Nanobody variants against a bacterial HNH endonuclease motif protein

The nanobody covers a patch where two helices and their neighboring loops present mostly nonpolar side chains, along with a few acidic ones. This surface belongs to a bacterial HNH endonuclease signature motif containing protein.

Target sequence: MSKTYISVALRREVCERAKNRCEYCLIPDVATFAPHEIDHIIAEKHGGQTELENLALSCSLCNKHKGSDLASVDPETGKIAPLYHPRQDLWHEHFCLSGAEFVPLTPIGRVTIRLLRLNRPDRVEERQLLLQSGAIE

Starting nanobody: EVQLVESGGGLVQPGGSLRLSCAASGFKIVLYGMSWVRQAPGKGLEWIGRILALGLTDYNPSLKSLVTISRDNSKNTLYLQMNSLRAEDTATYYCARSINANIWDFDIWGQGTTVTVSS

The two are predicted to dock like this:
């Protein structure tokens, strides 16, 4: 379902808006071997449109782990919570950094960190190096 | 003013070694992907390799055993070490900056430095 052609112009706008960083985990495109991908925040199978308000720049890992999911079960409450939406949500309302680990502030933060595996040890290690170099803040 | 300036080119004998430098100004190389590209006389561009923001390197498989890319972030300088040089390595060598992981998507180029491998 994510096979809809995205024009060069639209792709460029998404990348420039995101400053070439993954809009979920913040990793810069130039820090990875695999190019970042354009993610339909609401997957096409769920009725999401190919337009700027529904597109995000995502690293390969975040894109793979998110797939077409819109929500997950919050391990603290047992209730369904939506995933973080880069166009509708403010990142700092749902996450903060403790060292190089993401700390969830809300059910949205908890389900997003868990489903996208944002604190997998290798991802935390990479994030630590990027913080130390100034490539992310 | 964003600028890349290559140096260290010149005449070298076959079998010799040479280290090229690329001094960057107006930006920090640690925050970008940095590549070396060469162009032999009358030929197209050939990508040599790159160093990514985390320090990972990626090389053209045909050149991997002959070259090493490194950088000195405190001097904001990119390096290309070339060994066992042959006549076919005669080319103009460029450094280039990229803002994404696509190998050929460069936004800033240097003017180039010429390496001639000849007896």
């Amino acid at each position: 379902m994510s096979k809809t052609y995205i024009s060069v112009a639209l792709r460029r706008e998404v990348c420039e808006r995101a400053k070439n960083r993954c809009e979920y985990c913040l990793i810069p495109d130039v820090a990875t071997f695999a190019p970042h991908e354009i993610d339909h925040i609401i997957a096409e199978k769920h009725g999401g449109q190919t337009e700027l308000e529904n597109l995000a720049l995502s690293c390969s890992l975040c894109n793979k782990h998110k797939g077409s999911d819109l929500a997950s079960v919050d391990p603290e409450t047992g209730k369904i919570a939506p995933l973080y939406h880069p166009r509708q949500d403010l990142w700092h309302e749902h996450f903060c950094l403790s060292g190089a680990e993401f700390v969830p502030l809300t059910p949205i933060g908890r389900v997003t960190i868990r489903l996208l595996r944002l604190n997998r040890p290798d991802r935390v290690e990479e994030r630590q190096l990027l913080l130390q170099s100034g490539a992310i803040e | 003013e964003v600028q890349l300036v290559e140096s260290g080119g010149g005449l070298v004998q076959p079998g010799g070694s040479l280290r090229l430098s690329c001094a960057a100004s107006g930006f920090k190389i640690v925050l970008y992907g940095m590549s070396w590209v060469r162009q032999a006389p009358g030929k197209g561009l050939e990508w040599i390799g790159r160093i990514l923001a985390l320090g990972l390197t990626d090389y053209n498989p045909s050149l991997k055993s002959l070259v090493t890319i490194s950088r000195d972030n405190s001097k904001n300088t990119l390096y290309l070490q070339m060994n066992s040089l042959r006549a076919e390595d005669t080319a103009t060598y460029y450094c280039a900056r990229s803002i994404n992981a696509n190998i050929w998507d460069f936004d800033i180029w240097g003017q180039g430095t010429t390496v001639t491998v000849s007896s």

Residues are numbered sequentially along each chain, not by an antibody scheme. The binder's CDR2 lies against target V30 to F33 and the helix bearing E126, L129 and L130, while CDR3 meets target D29 and P35, and CDR1 reaches target A135. Every structure and binding outcome here comes from computation, not measurement.

What does R50S do in CDR2, where the arginine only grazes target F33? It is predicted to diminish binding, so the starting design remains the current lead. No reliable pose emerges, and such a light original contact does little to explain the loss.

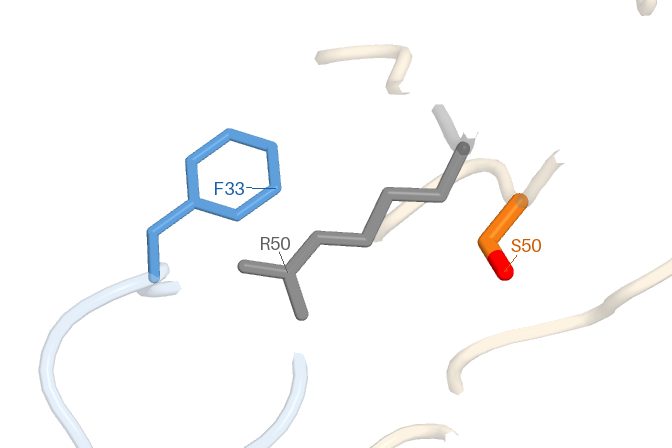
R50S beside target F33, with the old side chain gray, the new one orange and target residues blue. Only one of the repeated predictions is pictured each time, with dashes for its possible hydrogen bonds; the text follows the consensus of the predictions, so the two can differ.

In CDR3, A101 rests against target D29 and P35 and hydrogen bonds to D29 through its backbone. How does A101F fare? The predicted effect is negative. The variant cannot be placed with confidence, though the large nonpolar ring may be a poor neighbor for the aspartate.

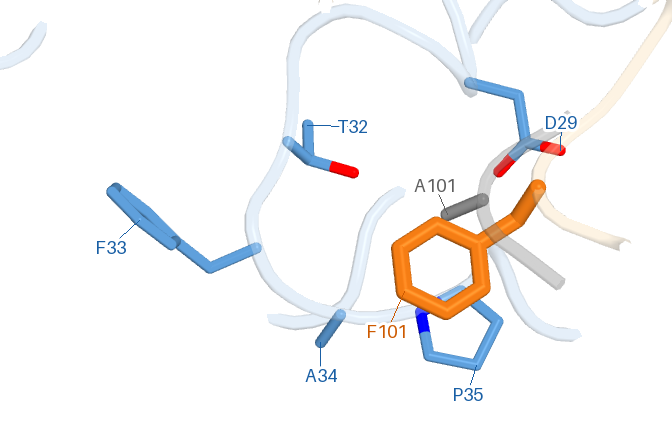
A101F with target D29 and T32 to P35.

What if A101H puts histidine against the same two target residues? Predicted binding is about unchanged, and alanine stays. The pose is uncertain, but the result suggests that size alone does not account for phenylalanine's penalty.

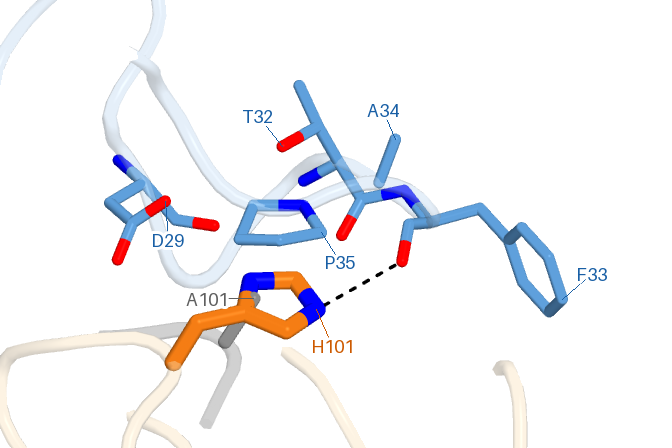
A101H with target D29 and T32 to P35.

G33 in CDR1 scarcely reaches target V30. What follows from G33A? This replacement is predicted to boost binding and joins the current lead. The added methyl group sits against target V30, plausibly filling a small nonpolar gap.

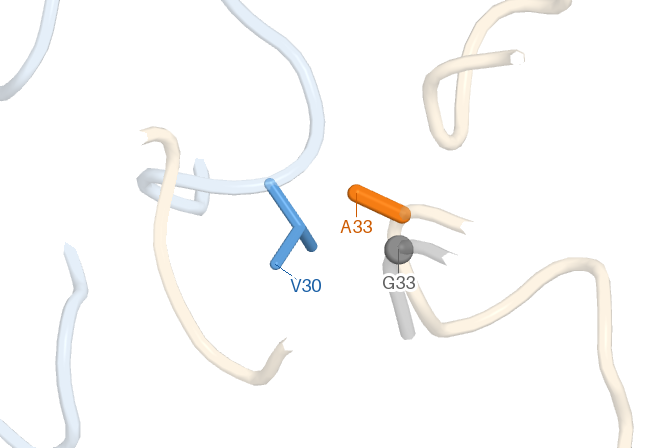
G33A beside target V30.

With that alanine touching target V30, what does A33I bring? The variant is predicted to bind much more weakly and is dropped. There is no dependable pose, but the space may be too tight for a larger, branched side chain.

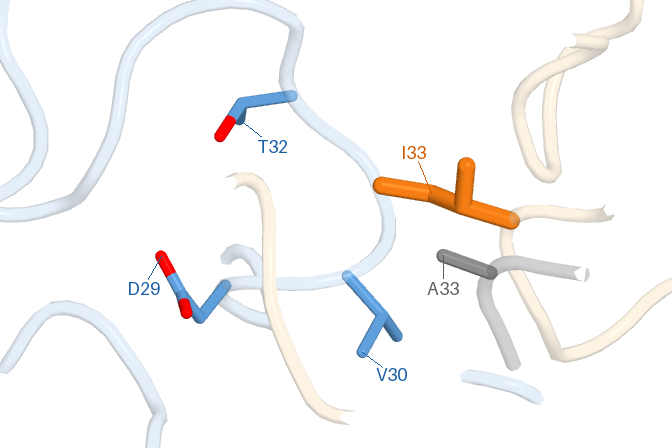
A33I with target D29, V30 and T32.

L56 in CDR2 leans on target F33. How does L56V compare? It is computed to be strongly unfavorable, so leucine stays. The new contacts are uncertain; valine is also nonpolar, but may be too short to reach the ring.

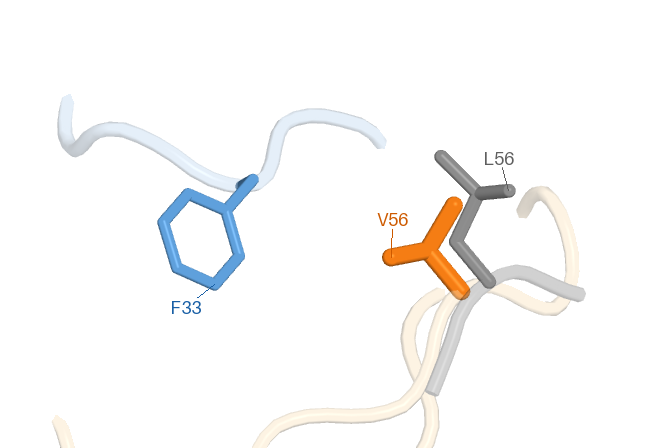
L56V beside target F33.

L54 in CDR2 nestles among target A31, E126, L129 and L130. What is the effect of L54K? It is predicted to impair binding severely and is not kept. No trustworthy pose results. Placing a charge among these mostly nonpolar residues probably costs more than pairing with target E126 could repay.

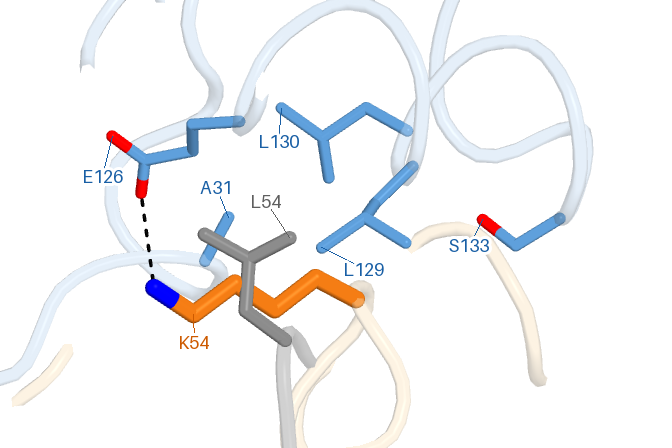
L54K with target A31, E126, L129, L130 and S133.

L52 in CDR2 touches target V30, A31, T32 and F33. What happens with L52I? The variant is predicted to bind more tightly and becomes the current lead. Isoleucine gives up target V30 but keeps the other three, and binder R50 now settles against target F33. Moving the side chain's branch nearer the backbone may let its neighbors fit better around that ring.

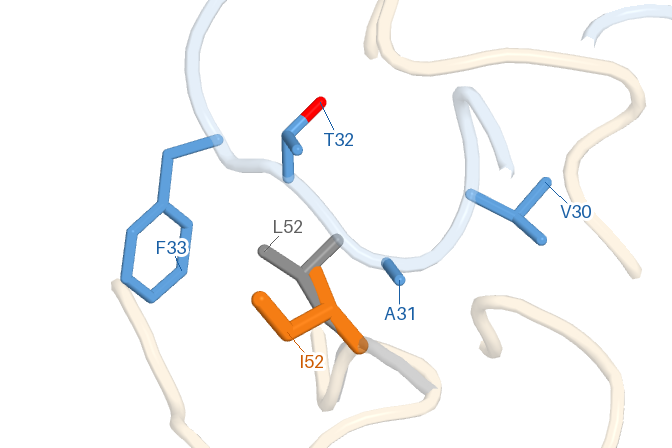
L52I with target V30 to F33.

Binder A101 still contacts target D29 and P35, with its backbone bonded to D29. How does A101V turn out? The predicted effect is strongly negative, and alanine is retained. Valine touches target V30, F33 and P35 but loses D29 altogether. The binder also loses R50's hydrogen bond to the target F33 backbone, A53's contact with target A31 and N100's contact with target D29. A branch so close to the backbone seems to displace the loop and disturb its surroundings.

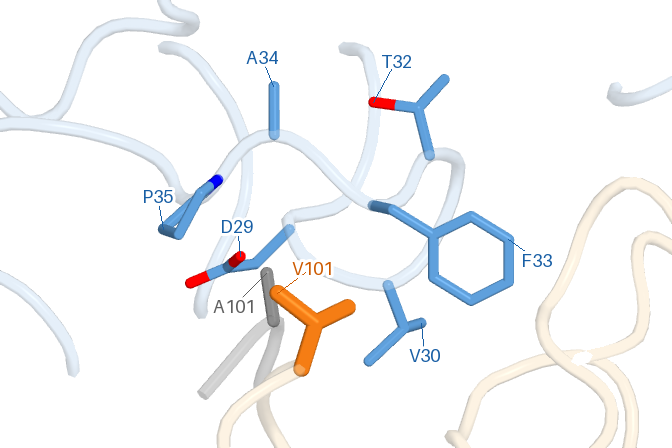
A101V with target D29, V30 and T32 to P35.

And A101P, replacing the same backbone-bonded alanine? It is predicted to diminish binding sharply, leaving the current lead as it is. No pose is reliable, but proline has no amide hydrogen and restricts the backbone, either of which could disrupt the bond to target D29.

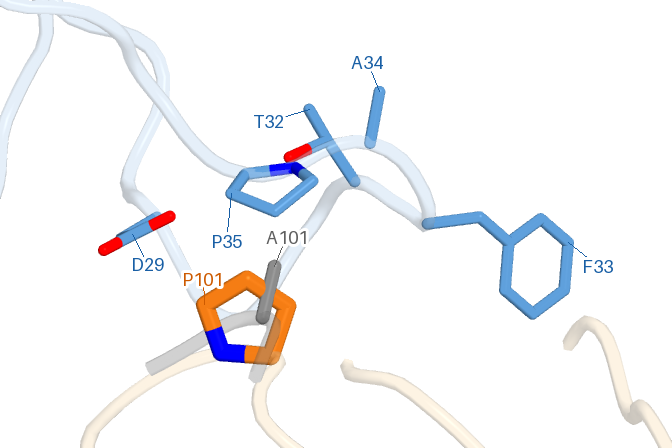
A101P with target D29 and T32 to P35.

L31 in CDR1 lies against target G134 and A135. What comes of L31K? It is predicted to improve binding and is carried forward. Lysine keeps the A135 contact and forms a salt bridge with target E137. Elsewhere, the binder's own V30 meets target A135, while binder L54 parts from target A31. Lysine probably suits this spot because its carbon chain preserves packing while its charged tip reaches the acid.

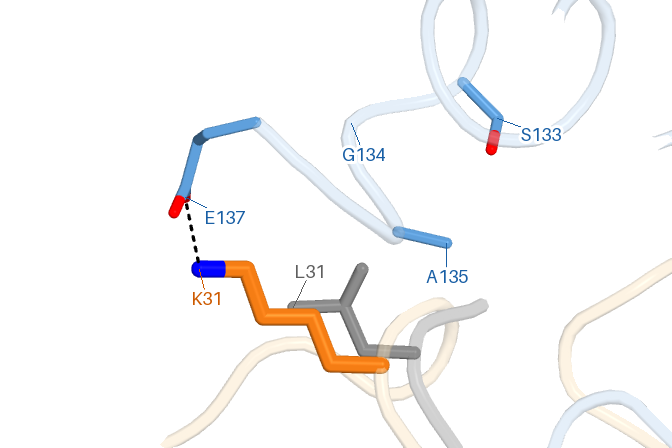
L31K with target S133, G134, A135 and E137.

Binder I52 contacts target A31, T32 and F33. With the lysine in place, what does I52L do? The reversal is computed to be highly unfavorable, so isoleucine stays. Leucine keeps those contacts and regains target V30, and binder L54 returns to target A31. These added contacts do not explain the loss, although both comparisons at this position favor isoleucine.

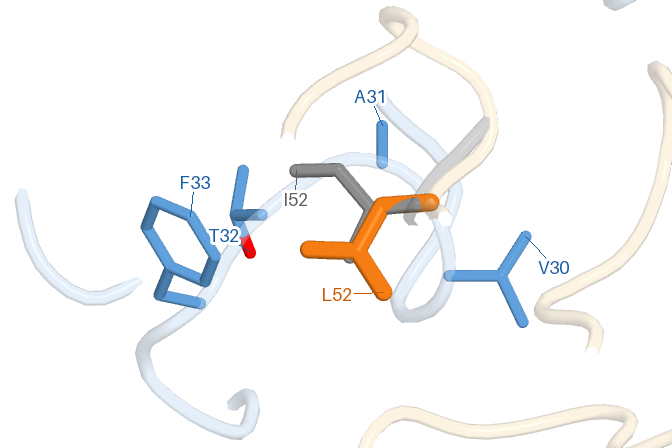
I52L with target V30 to F33.

A53 in CDR2 touches target V30 and A31 and shares a backbone-to-backbone hydrogen bond with that valine. What about A53L? This variant is predicted to bind far more weakly and is set aside. Leucine retains the bond and both contacts while adding target P28, L130 and A135. The contacts alone offer no explanation, though the extra bulk may crowd a snug site.

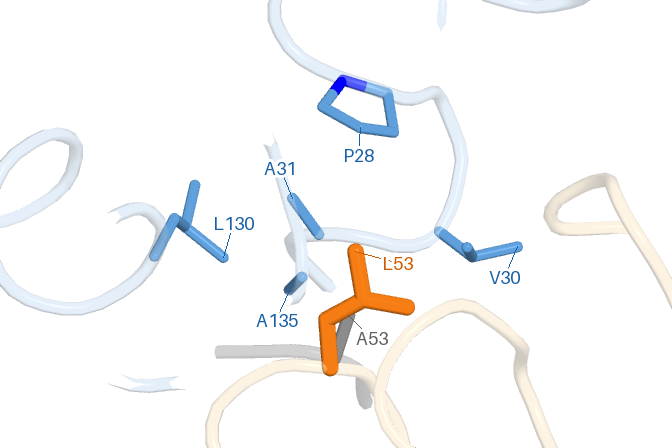
A53L with target P28, V30, A31, L130 and A135.

Binder A33 still rests on target V30. What does A33G change now? Predicted binding holds roughly steady, and the current lead keeps alanine. Glycine only brushes the valine, so the methyl group apparently matters less with binder I52 and K31 present.

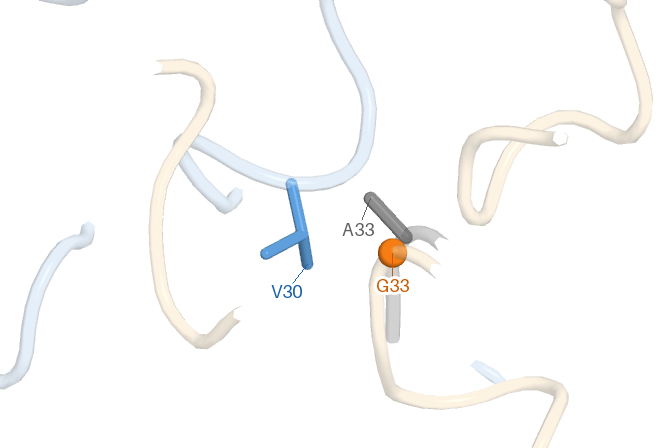
A33G beside target V30.

D58 in CDR2 flanks target F33. What results from D58I? It is predicted to impair binding greatly, and aspartate stays. With no dependable pose, the cause is unclear. A nonpolar group might seem suited to the ring, but aspartate's shape or charge may help organize this part of the binder.

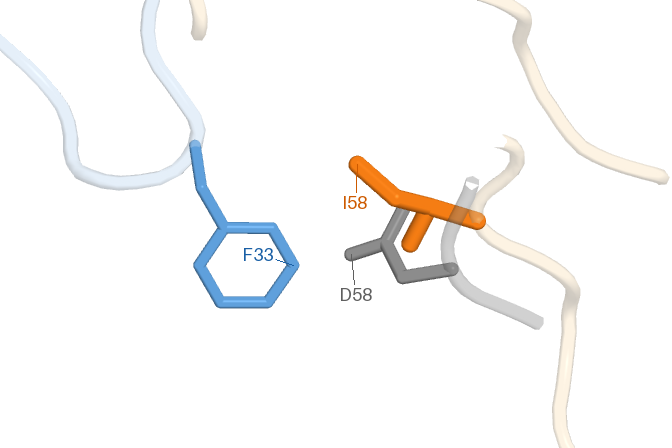
D58I beside target F33.

The best design overall carries L31K/G33A/L52I. It has a confidently modelled interface and is predicted to bind far more tightly than the start.

Final sequence: EVQLVESGGGLVQPGGSLRLSCAASGFKIVKYAMSWVRQAPGKGLEWIGRIIALGLTDYNPSLKSLVTISRDNSKNTLYLQMNSLRAEDTATYYCARSINANIWDFDIWGQGTTVTVSS

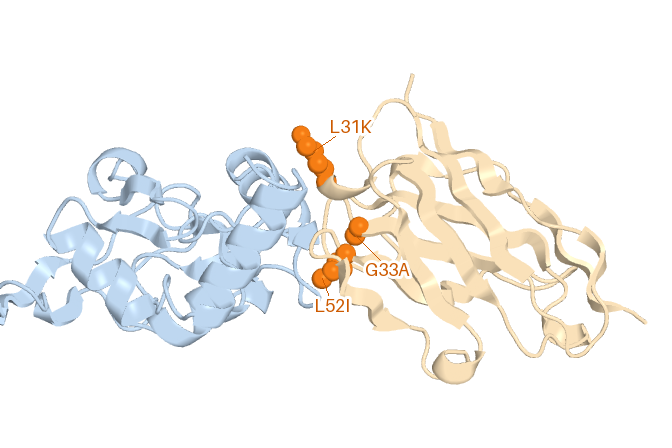
The final complex, with the target pale blue, the binder pale orange and the L31K/G33A/L52I side chains as orange spheres.

The predictions favor a binder that surrounds target F33 with I52, L56 and D58 while R50 hydrogen bonds to its backbone, and that sets nonpolar L54 against the helix bearing target L129 and L130. Alanine suits binder positions 53 and 101, whose backbones bond to target V30 and D29 respectively, although histidine appears tolerated at 101. In CDR1, lysine at 31 is favored for reaching target E137, and position 33 is best kept small.

The replacements to avoid in the binder are bulky ones at 33 or 53, phenylalanine, valine or proline at 101, lysine at 54, shorter side chains at 50 or 56, leucine at 52 and isoleucine at 58. On this surface, predicted binding seems to depend more on the shape of each side chain than on how many residues it touches.